# Nanobody designs against ferrous iron transport protein A

The target is ferrous iron transport protein A from Curtobacterium, possibly a single domain of it.

Target sequence: MTDPDLPTTGPSQAALARARALAALDGAELGDRLVVRAHDGDGARDALGELTDRTADTVTIATRRGPVTVRRSDVVAAKPVPPPPPRRARRSEVEPSS

Starting nanobody, numbered sequentially: QVQLQESGGGLVQAGGSLRLSCATSTHILSISAFAWFRQAPGKEREFVAVLFAKTKKTDYANSVKNRFTISRDNAKNTVYLQMNSLKPEDTAVYYCAAFWQNRWGGKWEVYENWGQGTQVTVSS

Predicted complex (target, then binder):
């Protein structure tokens, strides 16, 4: 299926993903919940949690395992994440969503 | 929705300069980032430059670094790409893109839109 209103197949997905991620981080407010994927040695690692701090060159995400500071130069992708579902009832009836 | 229109393309000799413009339909201060991409015939679209509105940081593809400069004029709601020392391999359709955000009920979302493109042709 071809969409004539879009310019061709689009940009390199990696460059677009990075531009989108950095734009999202620029517009994020402290307390916003997000996932950030960043280069980590030979691979990439996700930091999931609330944005708690930023500098000109870094963002800090409060994850379940503690704060993670990510350099903007290492960012691969990022997106908003909805809050986890509220706890409702007895443990056997709780169905967390991801 | 943000609408984008590129202009300023044309035919130029190698070594020459052009300035592309990208006019936006909405107040430029609401946009988080602007980017330029380009596409030559038979090739995939490639990244050229990005400008992040709040941090004012820029980044460039290695192939255009030190020759191209992305900038903006908030009063005119316009983003520019100054292209110097042009080479035949810079020949392409140039597209601008804008990235913005919306917030509702504690939920935030990122959006993007693209222009229709402007042709740049660099003769040897």

Every structure here, and every gain, loss or tie in binding, is computed rather than measured.

## D59S and W108Q

Scoring D59S with W108Q suggests far poorer binding. The binder's W108, in CDR3, lies against target A28, D32, L34 and P80, while D59, in CDR2, only grazes target R18. The new design cannot be placed reliably on the target. Losing a large ring from a mostly nonpolar patch is the likelier cause, but the two replacements are not separated.

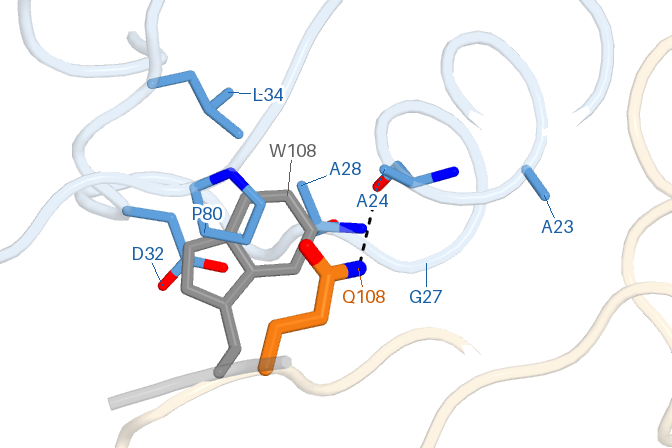
W108Q near target A28, D32, L34 and P80, with the old side chain gray, the new one orange and the target blue. The close-ups each come from a single predicted structure, whose polar contacts are dashed; a bond that most other predictions lack is treated as absent in the text.

## R103Y

Put simply, R103Y is predicted to make this binder stick much less tightly. In CDR3, R103 forms salt bridges with target E29 and D32 and a hydrogen bond to the backbone of G27. Tyrosine's bulky, neutral ring may fit this acidic spot badly, though no dependable pose emerges to show how.

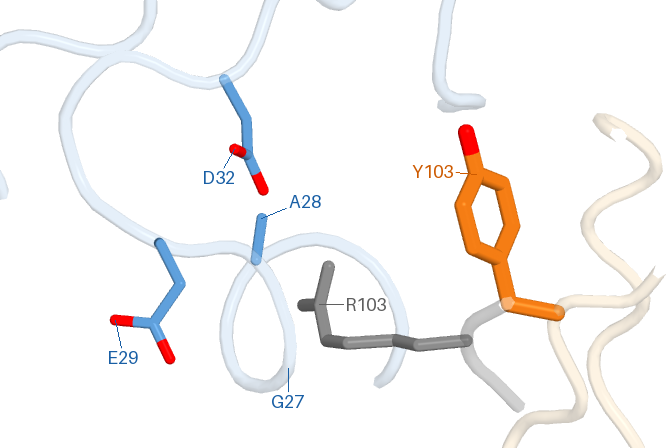
R103Y beside target G27, E29 and D32.

## W108F

Built from the incumbent, still the starting sequence, the W108F design is predicted to be neither stronger nor weaker. Phenylalanine keeps tryptophan's contacts and adds target A24 and G27, while binder Q101 loses its hydrogen bond to the A24 backbone. A smaller ring seems sufficient, but the incumbent stays.

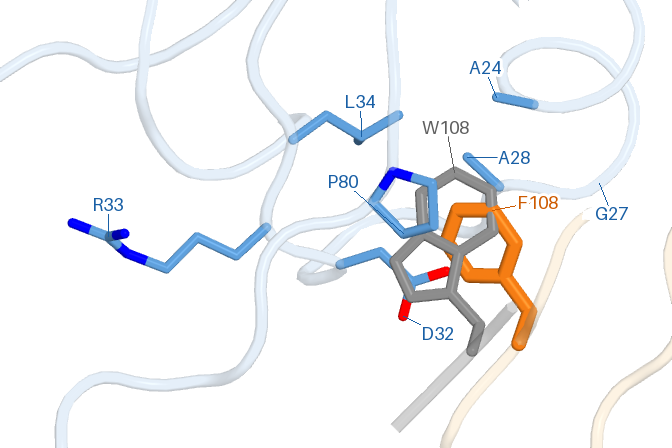
W108F among target A24, A28, D32, L34 and P80.

## R103K

R103K appears, in the model, to compromise binding severely. Lysine keeps both salt bridges but loses the hydrogen bond to target G27, and binder Q101 loses its bond to the target's A23 backbone. Positive charge alone is evidently not enough here.

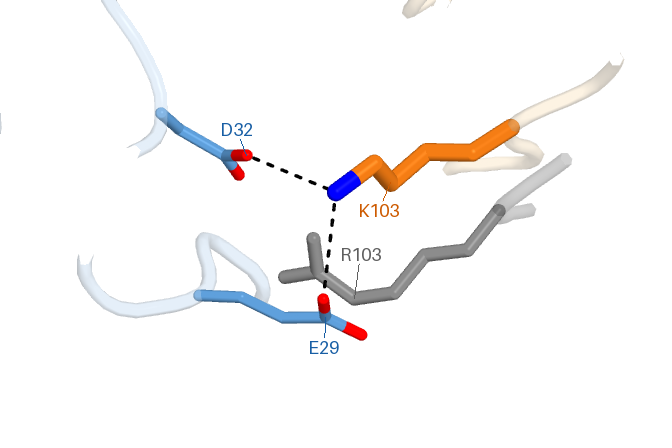
R103K near target E29 and D32, with the old binder laid onto the new pose.

## A53F and K54R

Together, A53F and K54R likely favor complex formation, by prediction. In CDR2, position 53 only brushes target D26 before and after. K54 rests against D26, whereas arginine also hydrogen-bonds to the backbone of D26 and A28, despite approaching the target's own positive R54. In CDR1, binder S32 gains a hydrogen bond to the target's A23 backbone. These bonds may help, but neither replacement can take sole credit. This design becomes the incumbent.

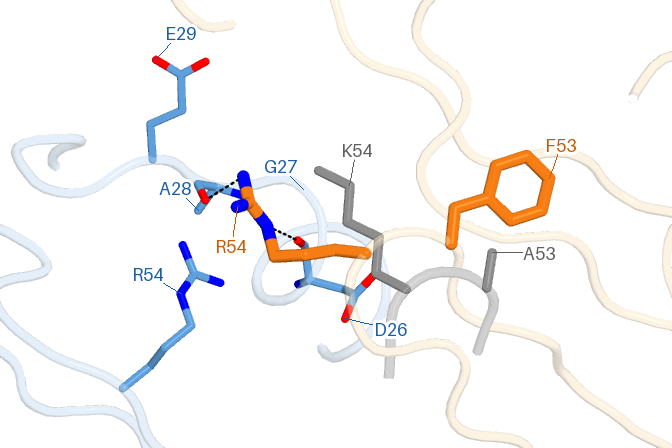
K54R and A53F near target D26, A28 and R54.

## F52H and F99Y

Scoring F52H with F99Y suggests poorer binding. In CDR2, F52 covers target L22, A23 and D26, and the more polar histidine loses A23. In CDR3, tyrosine keeps F99's contacts with target R20 and A23 and adds A19. Extra polarity may suit this largely nonpolar helix face poorly, though either replacement could be responsible.

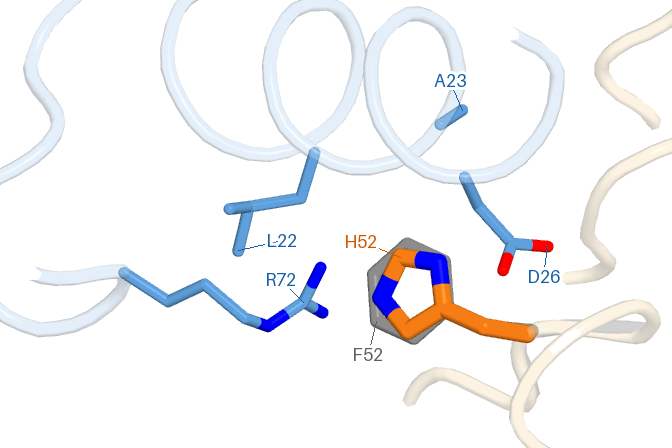
F52H beside target L22, A23 and D26.

## F99W

F99W leaves the binder sticking about as tightly as before, according to the prediction. The larger ring adds target L16 and A19 to R20 and A23, while binder E112 loses some close contact with R20. There seems to be room for tryptophan but no net benefit, so F99 stays.

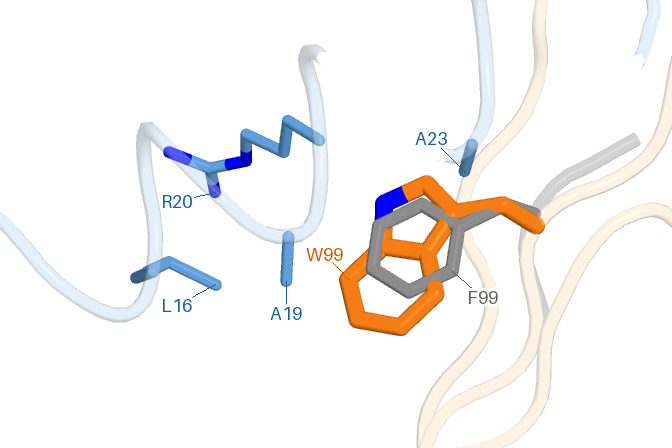
F99W against target L16, A19, R20 and A23.

## R103H

The R103H design, built from the incumbent, is the stronger predicted binder. Histidine gives up both salt bridges and the bond to target G27, yet stays against E29 and hydrogen-bonds to D32. Given the tyrosine and lysine results, a compact polar ring may simply fit best, although the contacts alone do not explain the gain. H103 is carried forward.

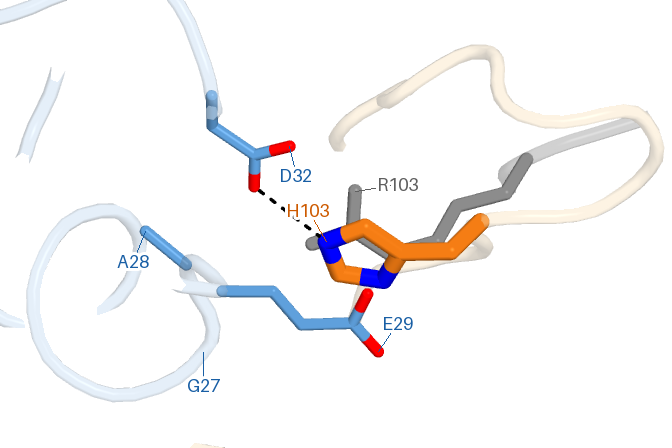
R103H beside target G27, E29 and D32.

## R54Y

In the calculations, R54Y appears to compromise binding. Tyrosine still touches target D26, with a hydrogen bond through its own backbone, but loses arginine's contact with target R54. Removing that like-charge pairing brings no net reward, perhaps because a flexible, positive side chain better suits the acidic D26 and its backbone oxygen.

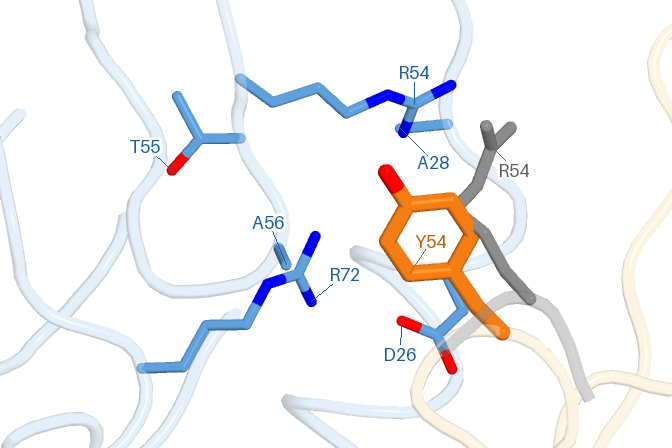
R54Y near target D26 and R54.

## F99L

F99L likely disfavors complex formation in the model. Leucine retains target R20 and A23 and adds A19, but binder R54 loses its hydrogen bond to target D26, and framework E44 loses one to target S12. Since tryptophan is tolerated, a broad aromatic face may help seat the binder on this helix. F99 remains.

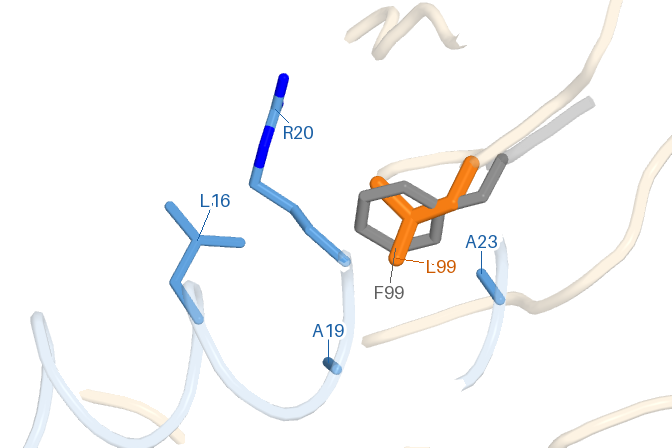
F99L against target A19, R20 and A23.

## R54K

Scoring R54K suggests essentially unchanged binding. Lysine keeps the hydrogen bond to the target's D26 backbone, though it nestles less closely against D26 and target R54. Either positive residue seems to serve, which cautions against crediting arginine alone for the earlier gain with A53F. The incumbent keeps R54.

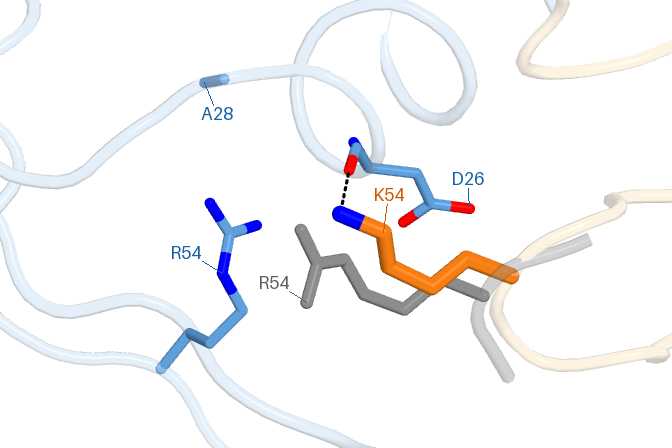
R54K near target D26, A28 and R54.

## W108F, with F53, R54 and H103 present

Simply put, W108F is now predicted to make the binder stick more tightly. Phenylalanine retains target A24, A28, D32, L34 and P80, losing only R33. Elsewhere, framework F47 replaces E44 as the hydrogen-bond partner of target S12, using its backbone, and binder F52 shifts from target A23 to A19.

The smaller ring may let the whole binder settle differently. This replacement was neutral earlier, so its value seems to depend on the surrounding sequence. F108 joins the incumbent.

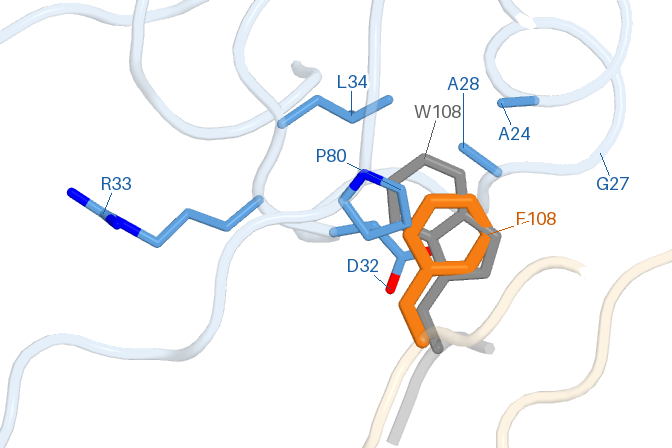
W108F among target A24, A28, D32, R33, L34 and P80.

## F52W and E112I

Made from the incumbent, the design with F52W and E112I is predicted to be much the weaker binder. Tryptophan adds target A23 to A19 and L22. In CDR3, isoleucine still touches target R20 but cannot form E112's salt bridge. Binder F47 leaves target S12, and binder R54 finds new bonding partners. Leaving R20 without its countercharge is a plausible cost, but the larger ring may contribute.

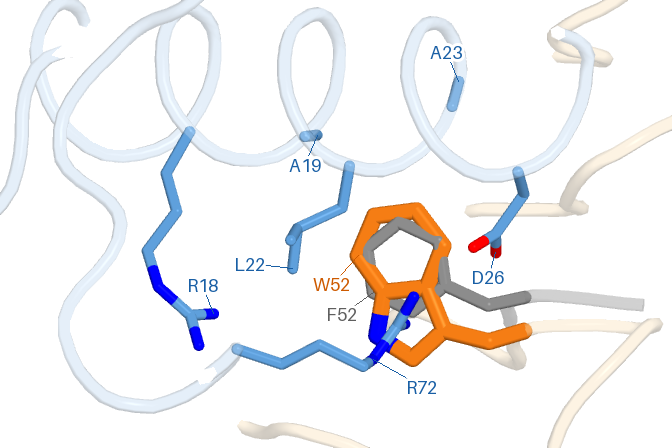
F52W beside target A19, L22 and A23.

## F52L

F52L appears to weaken modelled binding. Leucine keeps target L22 but trades A19 for D26. Binder F47 loses target S12 and binder S32 loses some contact with target A23, despite new contacts elsewhere. Phenylalanine's flat ring may span this stretch of helix better, and it stays.

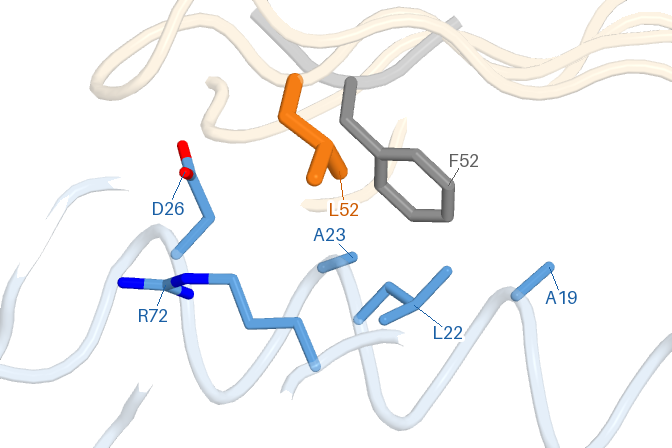
F52L beside target A19, L22 and D26.

## H103R

H103R likely disfavors the complex, as computed. Arginine restores the salt bridges to target E29 and D32, but binder F47 loses target S12 and binder F52 moves from A19 to A23. The longer side chain may shift the binder's seating, and histidine again comes out ahead.

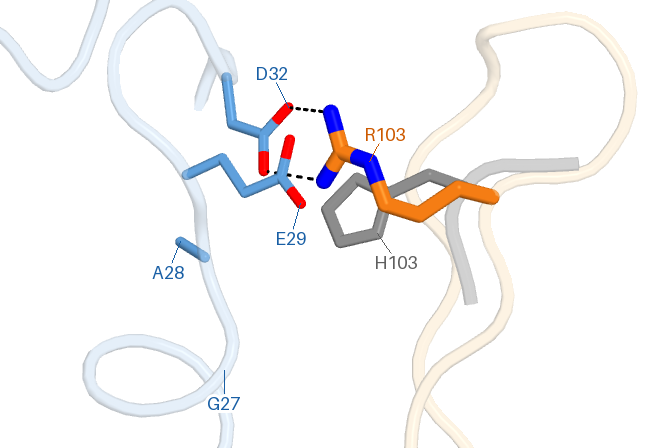
H103R beside target E29 and D32.

## F52L and H103R

Scoring F52L with H103R suggests poorer binding. Leucine again swaps target A19 for D26, arginine bonds to target D32 and the G27 backbone, and binder F47 again loses target S12. Each replacement is unfavorable alone, and neither rescues the other.

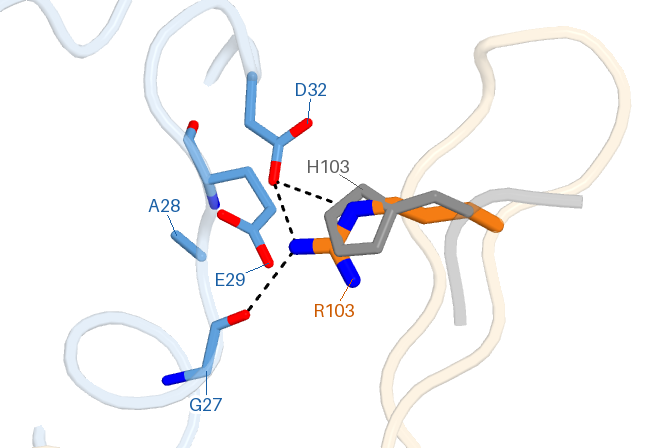
H103R beside target G27, E29 and D32.

## S32A and H103R

Put simply, S32A with H103R is expected to make the binder stick far less tightly. Alanine still touches target A23 but lacks the hydroxyl that bonds to its backbone, and binder Q101 loses its bond there too. Arginine again pairs with target E29 and D32. The drop exceeds that for H103R alone, suggesting that the hydrogen bonds to A23 matter.

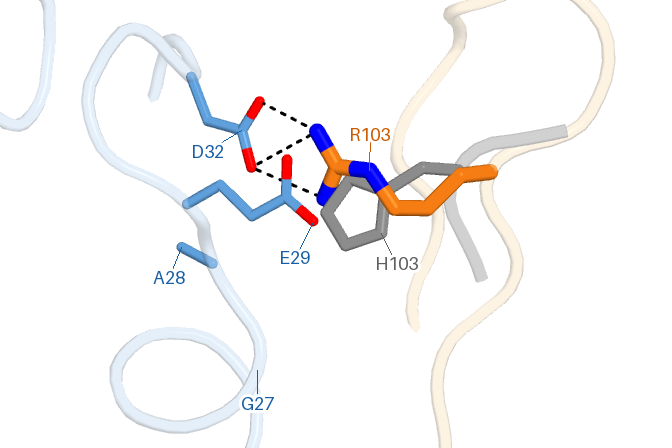
H103R near target E29 and D32.

## What this target wants from a binder

The best design carries A53F, K54R, R103H and W108F. It is predicted to bind far better than the start, with a confidently modelled interface.

Final sequence: QVQLQESGGGLVQAGGSLRLSCATSTHILSISAFAWFRQAPGKEREFVAVLFFRTKKTDYANSVKNRFTISRDNAKNTVYLQMNSLKPEDTAVYYCAAFWQNHWGGKFEVYENWGQGTQVTVSS

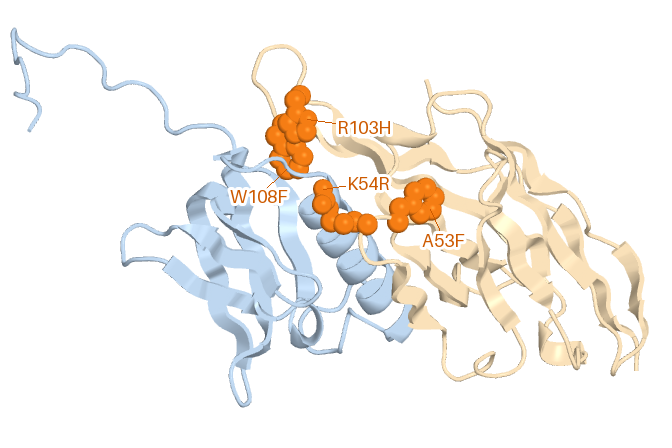
The final complex, with the target pale blue, the binder pale orange and the changed side chains as orange spheres.

The predictions favor aromatic side chains on the target's nonpolar surfaces: phenylalanine at binder position 52 over A19 and L22, phenylalanine or tryptophan at 99 over L16, R20 and A23, and phenylalanine at 108 against A24, A28, L34 and P80. F53 is retained, though its role is unresolved.

Around these, they favor histidine at 103 beside target E29 and D32, arginine or lysine at 54 by target D26, and binder S32 and Q101 bonding to the target's A23 backbone. Binder E112, D59 and K57 form salt bridges with target R20, R18 and D57 respectively, though none is tested alone.

The predictions argue against leucine at 52 or 99, tyrosine at 54 or 103, and lysine at 103. Glutamine at 108, alanine at 32 and isoleucine at 112 are suspect, but appear only in paired replacements. Extra salt bridges or contacts do not by themselves improve predicted binding, so judge each replacement by its effect on the whole interface.